# Shaping a minibinder for diaminobutyrate--2-oxoglutarate aminotransferase

Target, diaminobutyrate--2-oxoglutarate aminotransferase from a Gammaproteobacteria bacterium: MTDWSEHVNKEVLLDYGTRLVGGFSEPFYKAPAGHAMAEVQFTRDYERSALHELAHWCIAGDERRRLDDYGYWYKPDGRTDEQQARFFAVEAKPQALEKYFCHALNVSFDVSVDNLGNTGVDGIDEFKADVDRQFDRYAATGRPARAAVIFDCLYLWRQIQGGTV

Starting binder, 83 residues: MISFEDIEALLEKLETLSKKERVVALLQFEEENGASDSDVLEELEVYVAFRFEELDDDDQEKAADEILKTFVDVIAEVREEQQ

Folding the sequences together gives this model.
């Protein structure tokens, strides 16, 4: 459940003209248009989908956020080894941020490789290691600015929940 | 399949072209490769990830924005004109 999503919308994303919105069949970033706010759209009410899309939003620079984005690199017929390596190269940073968000909320994290492709165990283990290395780099040198703000927001939300128990 | 050489050639071409010619060049590139705007953006992101993998995160973001700016400007203009 993503009870925290309205908190993040109010406390952080509104300042960026952006809303995190669930209830979709597929993830999507809808760029702002005219007076319409940008939307980070996540699948149904899945918490991990919301965190995953937020992580990508935090990585996407100003220029990229001017355009719509489907939110994931997905091949219906699976991926060649080259395509899989390209996916891993692009996904390590956003999934390291997703891991930080999971830590803020005290929920478990596992890497996302996709639901149609299948790789050997070694490829997945190497990707897990890449994500962990990037997580450690973020710990050592700092996270992107938007990610740091979102992490603090999620962590505060969790503390408030703990305070009301 | 769009190669890194194809991406570099496209980027170099777009830098030298007028605003209107950039739209035509992008559309021609997409047609030649059977690619959508999203496909080209995906390949640009992969290109940046590999090309600048040794840079710090902030420097990578700046490099990505620099490379993507002309392409995104062209796409945004096309989408605005269609409205």
């Amino acid at each position: 459940m993503t009870d925290w999503s309205e908190h993040v919308n109010k406390e952080v994303l509104l300042d960026y003209g952006t809303r995190l919105v669930g209830g979709f069949s597929e993830p999507f970033y809808k760029a702002p248009a005219g007076h319409a706010m940008a939307e980070v759209q996540f699948t149904r009410d899945y918490e991990r989908s919301a965190l995953h899309e937020l992580a990508h939003w935090c990585i996407a620079g100003d220029e990229r956020r001017r355009l719509d984005d489907y939110g994931y690199w997905y091949k219906p017929d699976g991926r060649t080894d080259e395509q899989q390596a390209r996916f891993f190269a692009v996904e390590a940073k956003p999934q390291a941020l997703e891991k930080y968000f999971c830590h803020a909320l005290n929920v478990s994290f596992d890497v996302s490789v996709d639901n149609l492709g299948n790789t050997g165990v070694d490829g997945i283990d190497e990707f897990k290691a890449d994500v962990d290395r990037q997580f450690d780099r973020y710990a050592a040198t700092g996270r992107p600015a938007r990610a740091a703000v979102i992490f603090d927001c999620l962590y505060l939300w969790r503390q408030i929940q703990g305070g009301t128990v | 399949m769009i190669s890194f050489e194809d991406i570099e050639a496209l980027l170099e071409k777009l830098e030298t072209l007028s605003k209107k010619e950039r739209v035509v060049a992008l559309l021609q590139f997409e047609e030649e490769n059977g690619a959508s705007d999203s496909d080209v953006l995906e390949e640009l992101e992969v290109y940046v990830a590999f090309r600048f993998e040794e840079l710090d995160d902030d420097d990578q973001e700046k490099a990505a924005d620099e490379i993507l700016k002309t392409f995104v400007d062209v796409i945004a203009e096309v989408r605005e004109e269609q409205q």

On the target, the site includes a charged helical stretch around Glu63, Arg64 and Arg66, a loop bearing Leu67, Asp69 and Tyr72, and a helix bearing Arg86, Ala89, Val90 and Lys93. The binder meets it with helices 3 and 4. All structures and binding effects here are model predictions, and experiments might show otherwise.

Each step mutates the current lead, initially the starting binder. Mutations always refer to the binder.

## Helix 3 and its flanks

Would you expect p.Ile2Leu + p.Leu41Tyr + p.Lys69Leu to destabilise the complex?

Yes, the predicted loss is large. In the lead, binder Leu41 rests against target Arg64 and Leu67, Lys69 against target Glu63, and loop residue Ile2 grazes target Arg86. Tyrosine may be too bulky at 41, but the variant has no reliable placement to inspect.

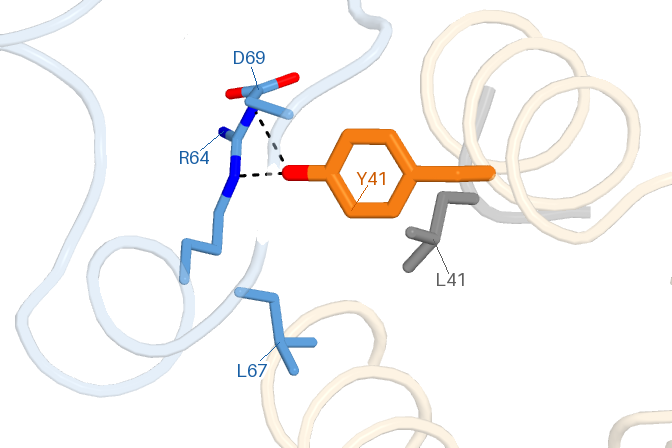
The p.Leu41Tyr site with target Arg64, Leu67 and Asp69, showing the old side chain in gray, the new in orange and the target in blue. The close-ups each come from a single predicted structure, whose polar contacts are dashed; the description keeps to bonds found in a majority of the models.

Is p.Gln60Trp + p.Arg79Ser enhancing, neutral or detrimental for affinity?

Neutral, as modelled. In helix 4, Trp60 trades a hydrogen bond to target Lys93 for packing against it and target Ile59, perhaps an even exchange. Ser79 gives up only a faint touch on target Leu67 and Asp68.

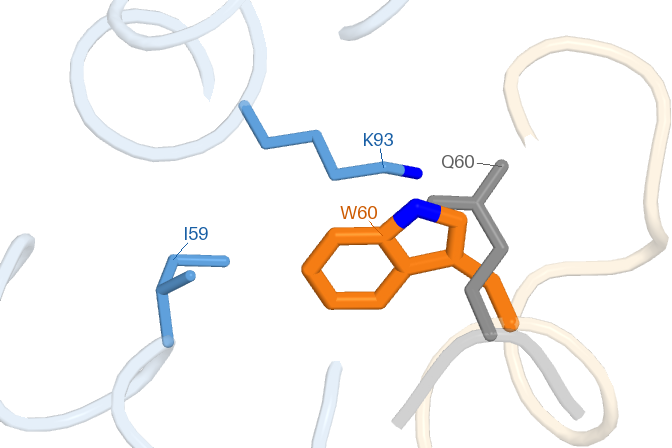
The p.Gln60Trp site with target Ile59 and Lys93.

Were the binder to carry p.Glu45Asp + p.Ala49Val, how would it fare?

Likely better, and it becomes the current lead. The shorter Asp45 keeps the salt bridge to target Arg64, swaps packing on target Trp73 for a hydrogen bond to target Tyr72, and no longer crowds the like-charged target Asp69. Val49 turns a marginal contact into packing on target Ala89. Either helix 3 mutation could be responsible.

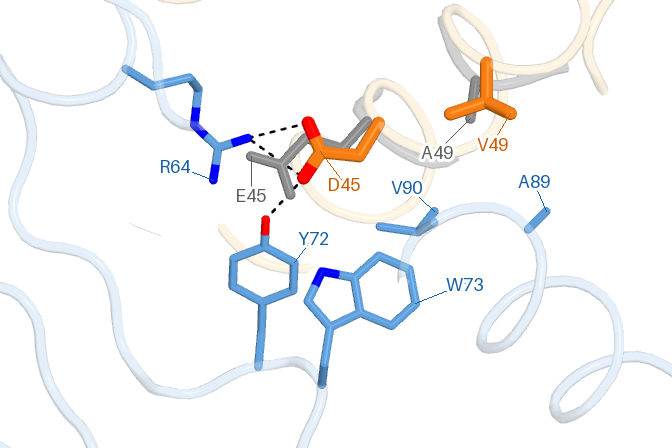
The p.Glu45Asp + p.Ala49Val sites with target Arg64, Tyr72, Trp73, Ala89 and Val90.

How does p.Glu42Gln + p.Glu43Asp + p.Phe50His compare with the current lead in affinity?

The predictions match closely, so the lead stays. Binder residue 42 shifts from target Tyr72 to Trp73, Asp43 loses the salt bridge to target Arg86, and His50 leaves target Ala89. Binder Leu41 regains contact with target Leu67, which may compensate.

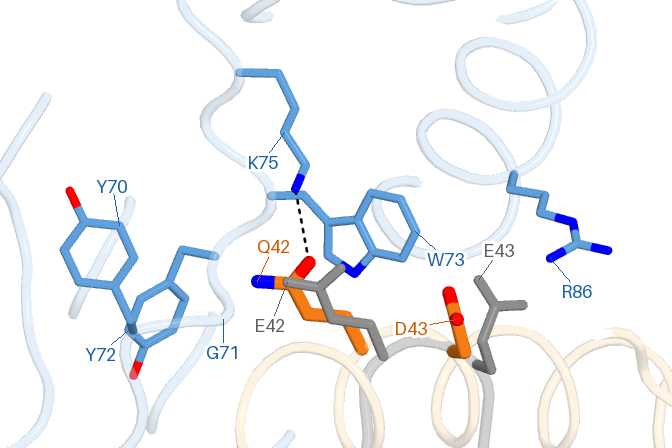
The p.Glu42Gln + p.Glu43Asp sites with target Tyr72, Trp73 and Arg86.

Should p.Asp45Glu + p.Gln60Met weaken the complex?

Yes, it is likely destabilised. Glu45 still pairs with target Arg64 but loses the hydrogen bond to target Tyr72, while Met60 cannot replace glutamine's hydrogen bond to target Lys93. Both polar losses may count.

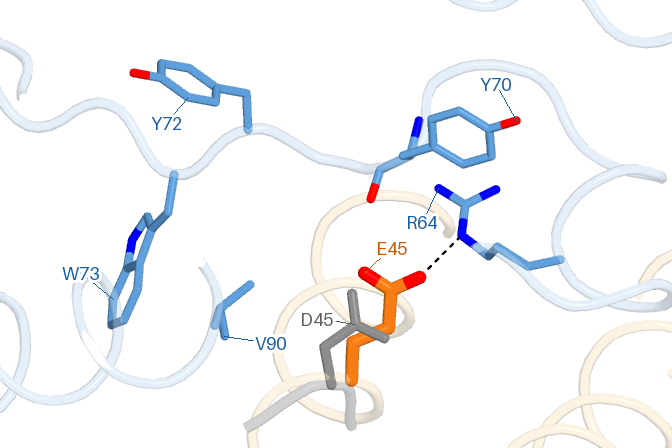
The p.Asp45Glu site with target Arg64, Tyr72 and Trp73.

## The end of helix 4 and the target loop

How would you classify the effect of p.Val72Tyr + p.Ala76Glu on affinity?

Strongly detrimental, by prediction. Binder Val72 nestles against target Glu63, Arg66 and Leu67, whereas tyrosine retains only Leu67. Glu76 finds no lasting partner. A large ring and a charge may both suit this leucine's surroundings poorly.

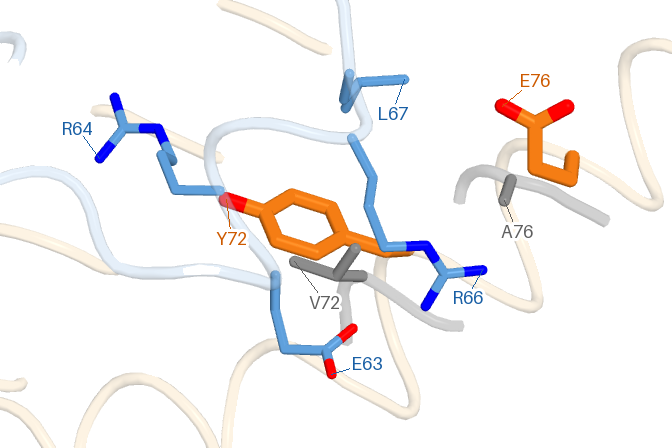
The p.Val72Tyr + p.Ala76Glu sites with target Glu63, Arg66 and Leu67.

How would a binder with p.Ile2Lys + p.Arg79Met fare against the target?

Likely far worse, with no dependable binding position. Ile2 only brushes target Arg86, and Arg79 target Leu67 and Asp68, so lost contacts hardly explain it. Repulsion between Lys2 and that arginine is one possibility.

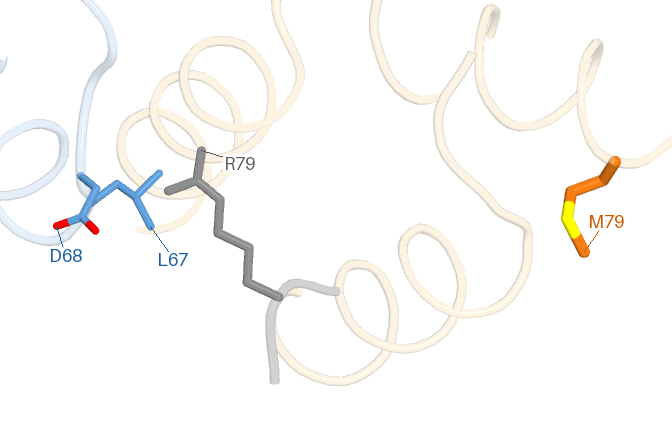
The p.Arg79Met variant overlaid on the earlier pose, with target Leu67 and Asp68.

How does the affinity of p.Glu42Lys + p.Ala76Leu compare with the current lead's?

It is predicted to be higher, and both mutations carry forward. Lys42 exchanges packing on target Tyr72 for a salt bridge to target Asp69. Leu76 reaches target Leu67, which alanine scarcely touched, and binder Leu41 rejoins it. Charge pairing and hydrophobic burial plausibly both help.

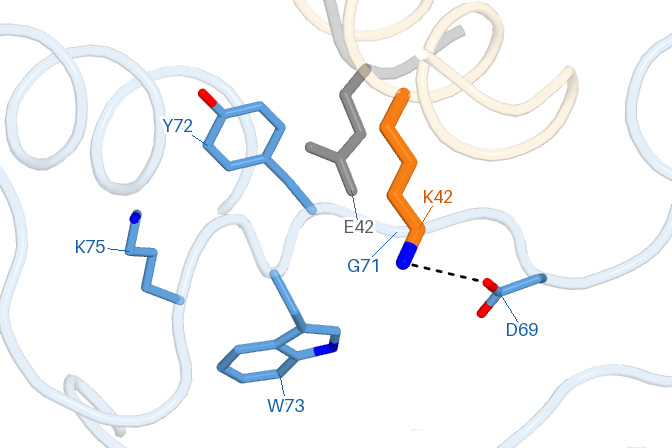
The p.Glu42Lys site with target Asp69, Tyr72 and Trp73.

## Around binder position 65

Would you expect p.Val46Leu + p.Asp65Ala to destabilise the complex?

Yes, and heavily, in the model. Ala65 removes a negative charge near target Asp62, which might have seemed helpful, and Leu46 still meets target Arg86 and Val90. However, binder Lys42 loses target Asp69, Val49 loses target Ala89, and Asp57 loses a hydrogen bond to target Gln134. The longer leucine may disturb how the binder sits.

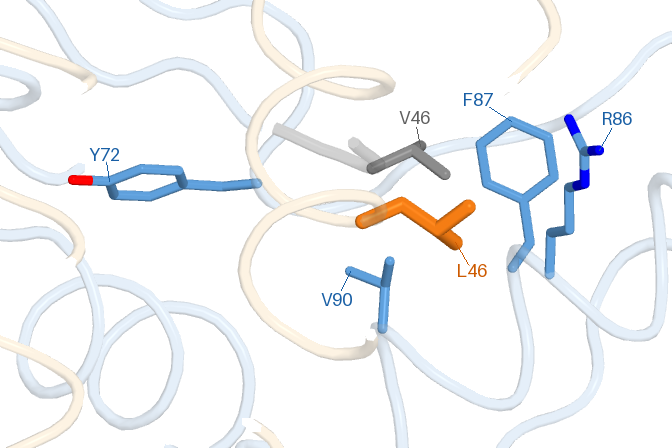
The p.Val46Leu site with target Tyr72, Arg86, Phe87 and Val90.

Is p.Val49Glu + p.Asp65Glu helpful, neutral or harmful to affinity?

Very harmful, the prediction says. Glu49 gains a salt bridge to target Lys93, and Glu65 hydrogen-bonds to the backbone of target Asp62 and Glu63. Yet Glu49 leaves target Ala89 and puts charge against hydrophobic target Val90, Glu65 lies near the acidic Glu63, and binder Lys42 loses its salt bridge. These costs may outweigh the new bonds.

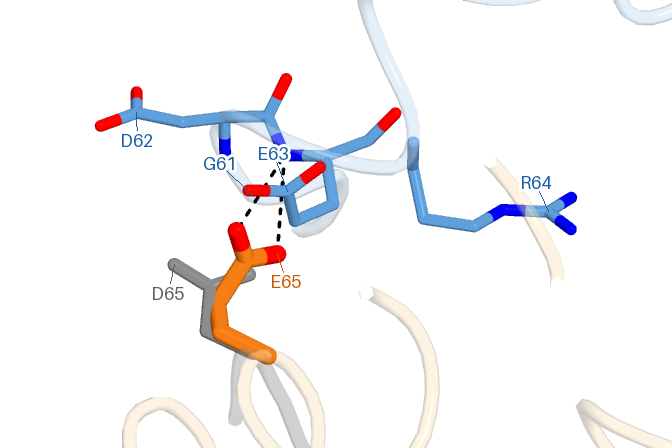
The p.Asp65Glu site with target Gly61, Asp62 and Glu63.

Were the binder to carry p.Asp65Tyr + p.Val72Ile, how would it do?

Likely much worse, and no trustworthy complex emerges. Binder Asp65 sits near target Asp62, and Val72 against target Arg66 and Leu67. Both helix 4 side chains grow, so crowding is conceivable.

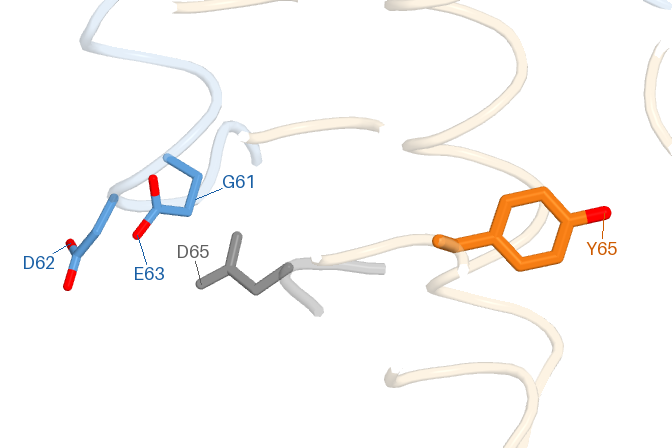
The p.Asp65Tyr variant overlaid on the earlier pose, with target Gly61, Asp62 and Glu63.

Where does p.Ile2Glu + p.Asp65Tyr stand in affinity beside the current lead?

Its predicted affinity falls far short, again without a credible pose. Glu2 could in principle pair with target Arg86, but no benefit appears. Tyr65 is common to this step and the previous one, making it a suspect, though it is never tested alone.

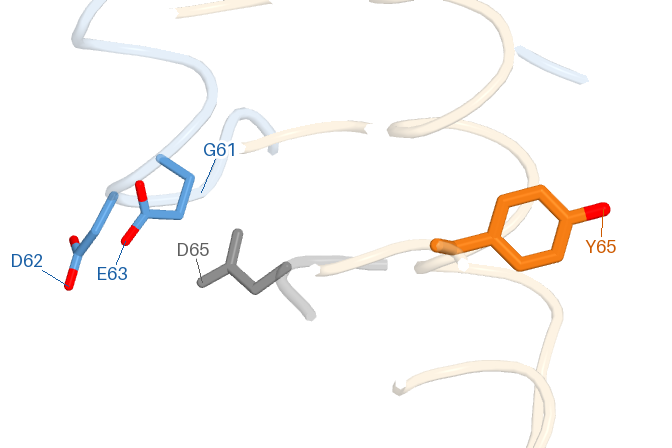
The p.Asp65Tyr variant laid over the earlier pose, beside target Gly61, Asp62 and Glu63.

## Helix 3, between the target's loop and helix

Is p.Lys42His + p.Asp45Trp likely to loosen the complex?

Yes, stability is expected to drop. His42 lies against target Tyr74, and Trp45 spreads over target Ile59, Arg64 and Val90. The salt bridges to target Asp69 and Arg64 disappear, and the added packing apparently does not repay them.

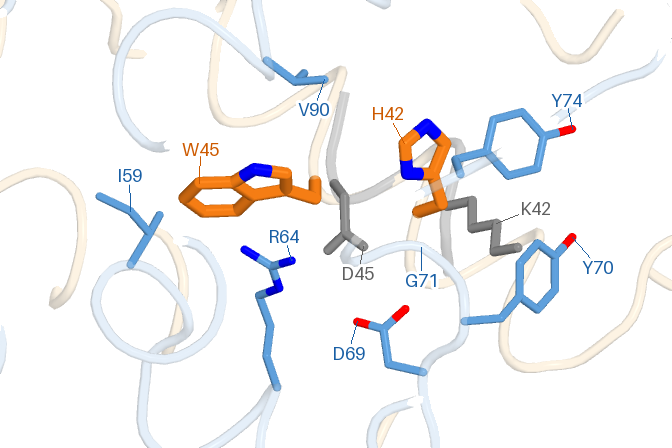
The p.Lys42His + p.Asp45Trp sites with target Ile59, Arg64, Asp69, Tyr74 and Val90.

Which describes p.Leu41Tyr + p.Asp73Ser: enhancing, neutral or detrimental?

Severely detrimental to computed affinity, leaving the pose uncertain. Serine removes the charge behind binder Asp73's salt bridge to target Arg66. Tyrosine again replaces the leucine lying on target Arg64 and Leu67, and the echo of the first step suggests it fits badly.

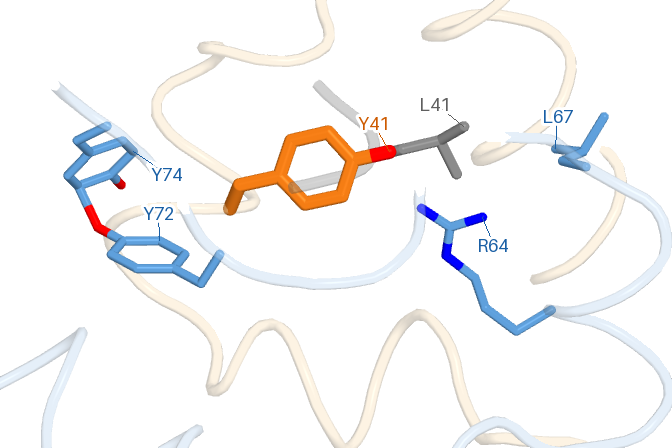
The p.Leu41Tyr variant overlaid on the earlier pose, with target Arg64 and Leu67.

With p.Glu43Asp + p.Phe50Ile, how would the binder fare?

Likely far worse, and it cannot be placed with confidence. In the lead, Glu43 pairs with target Arg86, and Phe50 covers target Arg86 and Ala89. Asp43 was tolerated earlier alongside His50, so the branched isoleucine or the lead's intervening mutations may explain the difference.

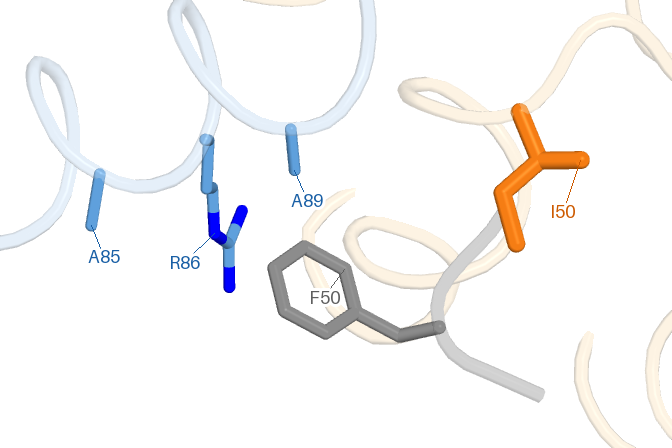
The p.Phe50Ile variant overlaid on the earlier pose, with target Ala85, Arg86 and Ala89.

How does p.Ser36Thr + p.Ser38Gln + p.Lys42Phe measure up to the current lead in affinity?

It outperforms it in the model and takes over as lead. Phe42 surrenders the salt bridge to target Asp69 but settles among target Tyr72, Arg86, Phe87 and Val90, a largely nonpolar setting suited to a ring. Gln38 keeps serine's hydrogen bond to target Asp69, and adds packing and a backbone hydrogen bond at target Tyr70. Loop residue 36 stays out of contact. Binder Asp45 also hydrogen-bonds to target Tyr72 again, and Ile2 forms a backbone hydrogen bond with target Arg86.

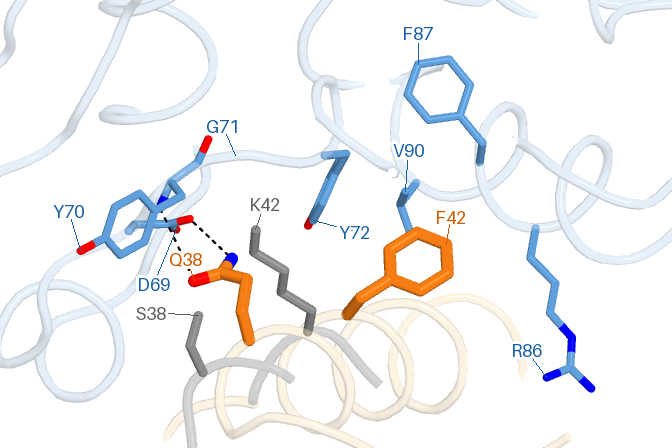
The p.Ser38Gln + p.Lys42Phe sites with target Asp69, Tyr70, Tyr72, Arg86, Phe87 and Val90.

Would you expect p.Phe4Asn + p.Leu41Ile to destabilise the complex?

Yes, the predicted drop is large. Ile41 loses target Arg64 and Leu67, the binder shifts, and its Gln38 lets go of target Tyr70. Isoleucine's shape may not suit this spot. Phe4 only skims target Arg86, but a polar replacement in helix 1 could unsettle the binder's own fold.

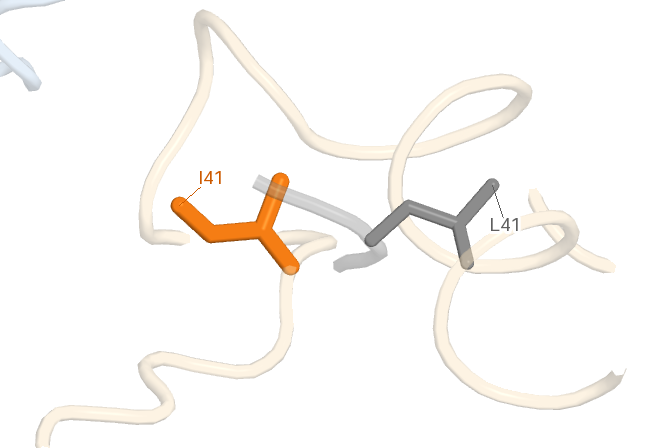
The p.Leu41Ile site with the old binder laid onto the new pose, and no target residue near enough to draw.

How would you class p.Phe42Glu + p.Val49Ala for affinity?

Detrimental, as computed. Both positions return to their starting residues. Glu42 keeps only target Tyr72, and Ala49 keeps target Ala89 but loses Val90. The hydrogen bonds from binder Ile2 to target Arg86, Gln38 to target Tyr70 and Asp45 to target Tyr72 vanish too, suggesting that the nonpolar packing supports them.

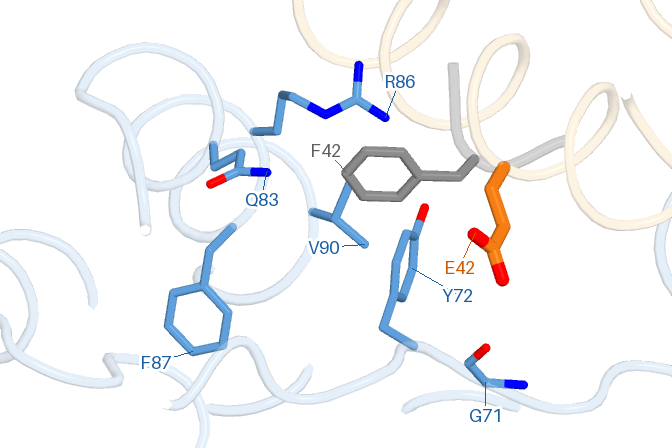
The p.Phe42Glu site with target Tyr72, Arg86, Phe87 and Val90.

## What the target asks of a binder

The best design carries p.Ser36Thr + p.Ser38Gln + p.Glu42Phe + p.Glu45Asp + p.Ala49Val + p.Ala76Leu. It is predicted to bind far better than the start, with a confidently modelled interface.

Final binder: MISFEDIEALLEKLETLSKKERVVALLQFEEENGATDQDVLFELDVYVVFRFEELDDDDQEKAADEILKTFVDVILEVREEQQ

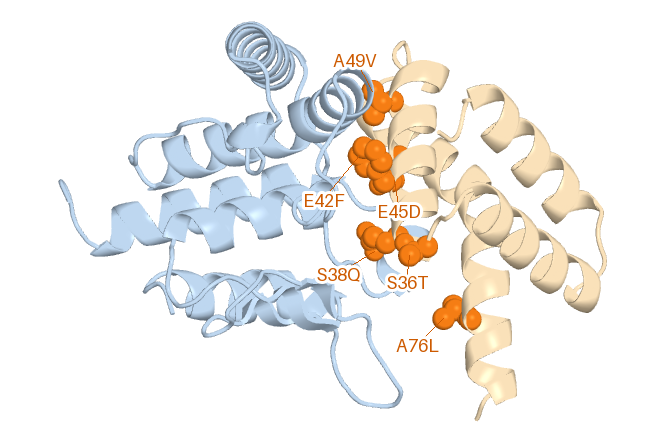
The final complex, with the target pale blue, the binder pale orange and side chains that differ from the start as orange spheres.

Because mutations came in groups, each residue's share is inferred. The predictions favor two nonpolar patches on the binder. Phe42, with compact valines at 46 and 49, covers the target surface formed by Tyr72, Phe87, Ala89 and Val90. Leu41, Val72, Ile75 and Leu76 surround target Leu67.

Around these, they favor well-placed polar groups: a short acid at binder 45 for target Arg64 and Tyr72, and glutamine at 38 for target Asp69 and Tyr70. Binder Glu43, Asp57, Glu61 and Asp73 meet the target's arginines and Lys93. Position 60 appears to accept glutamine or tryptophan.

The predictions argue against tyrosine or isoleucine at binder 41, tryptophan at 45, extra bulk at 46 or 72, and acids at 49 or 76. They also favor leaving binder Ile2 and Asp65 alone, since every variant that changes either is predicted to do far worse, even where it gains hydrogen bonds or a salt bridge.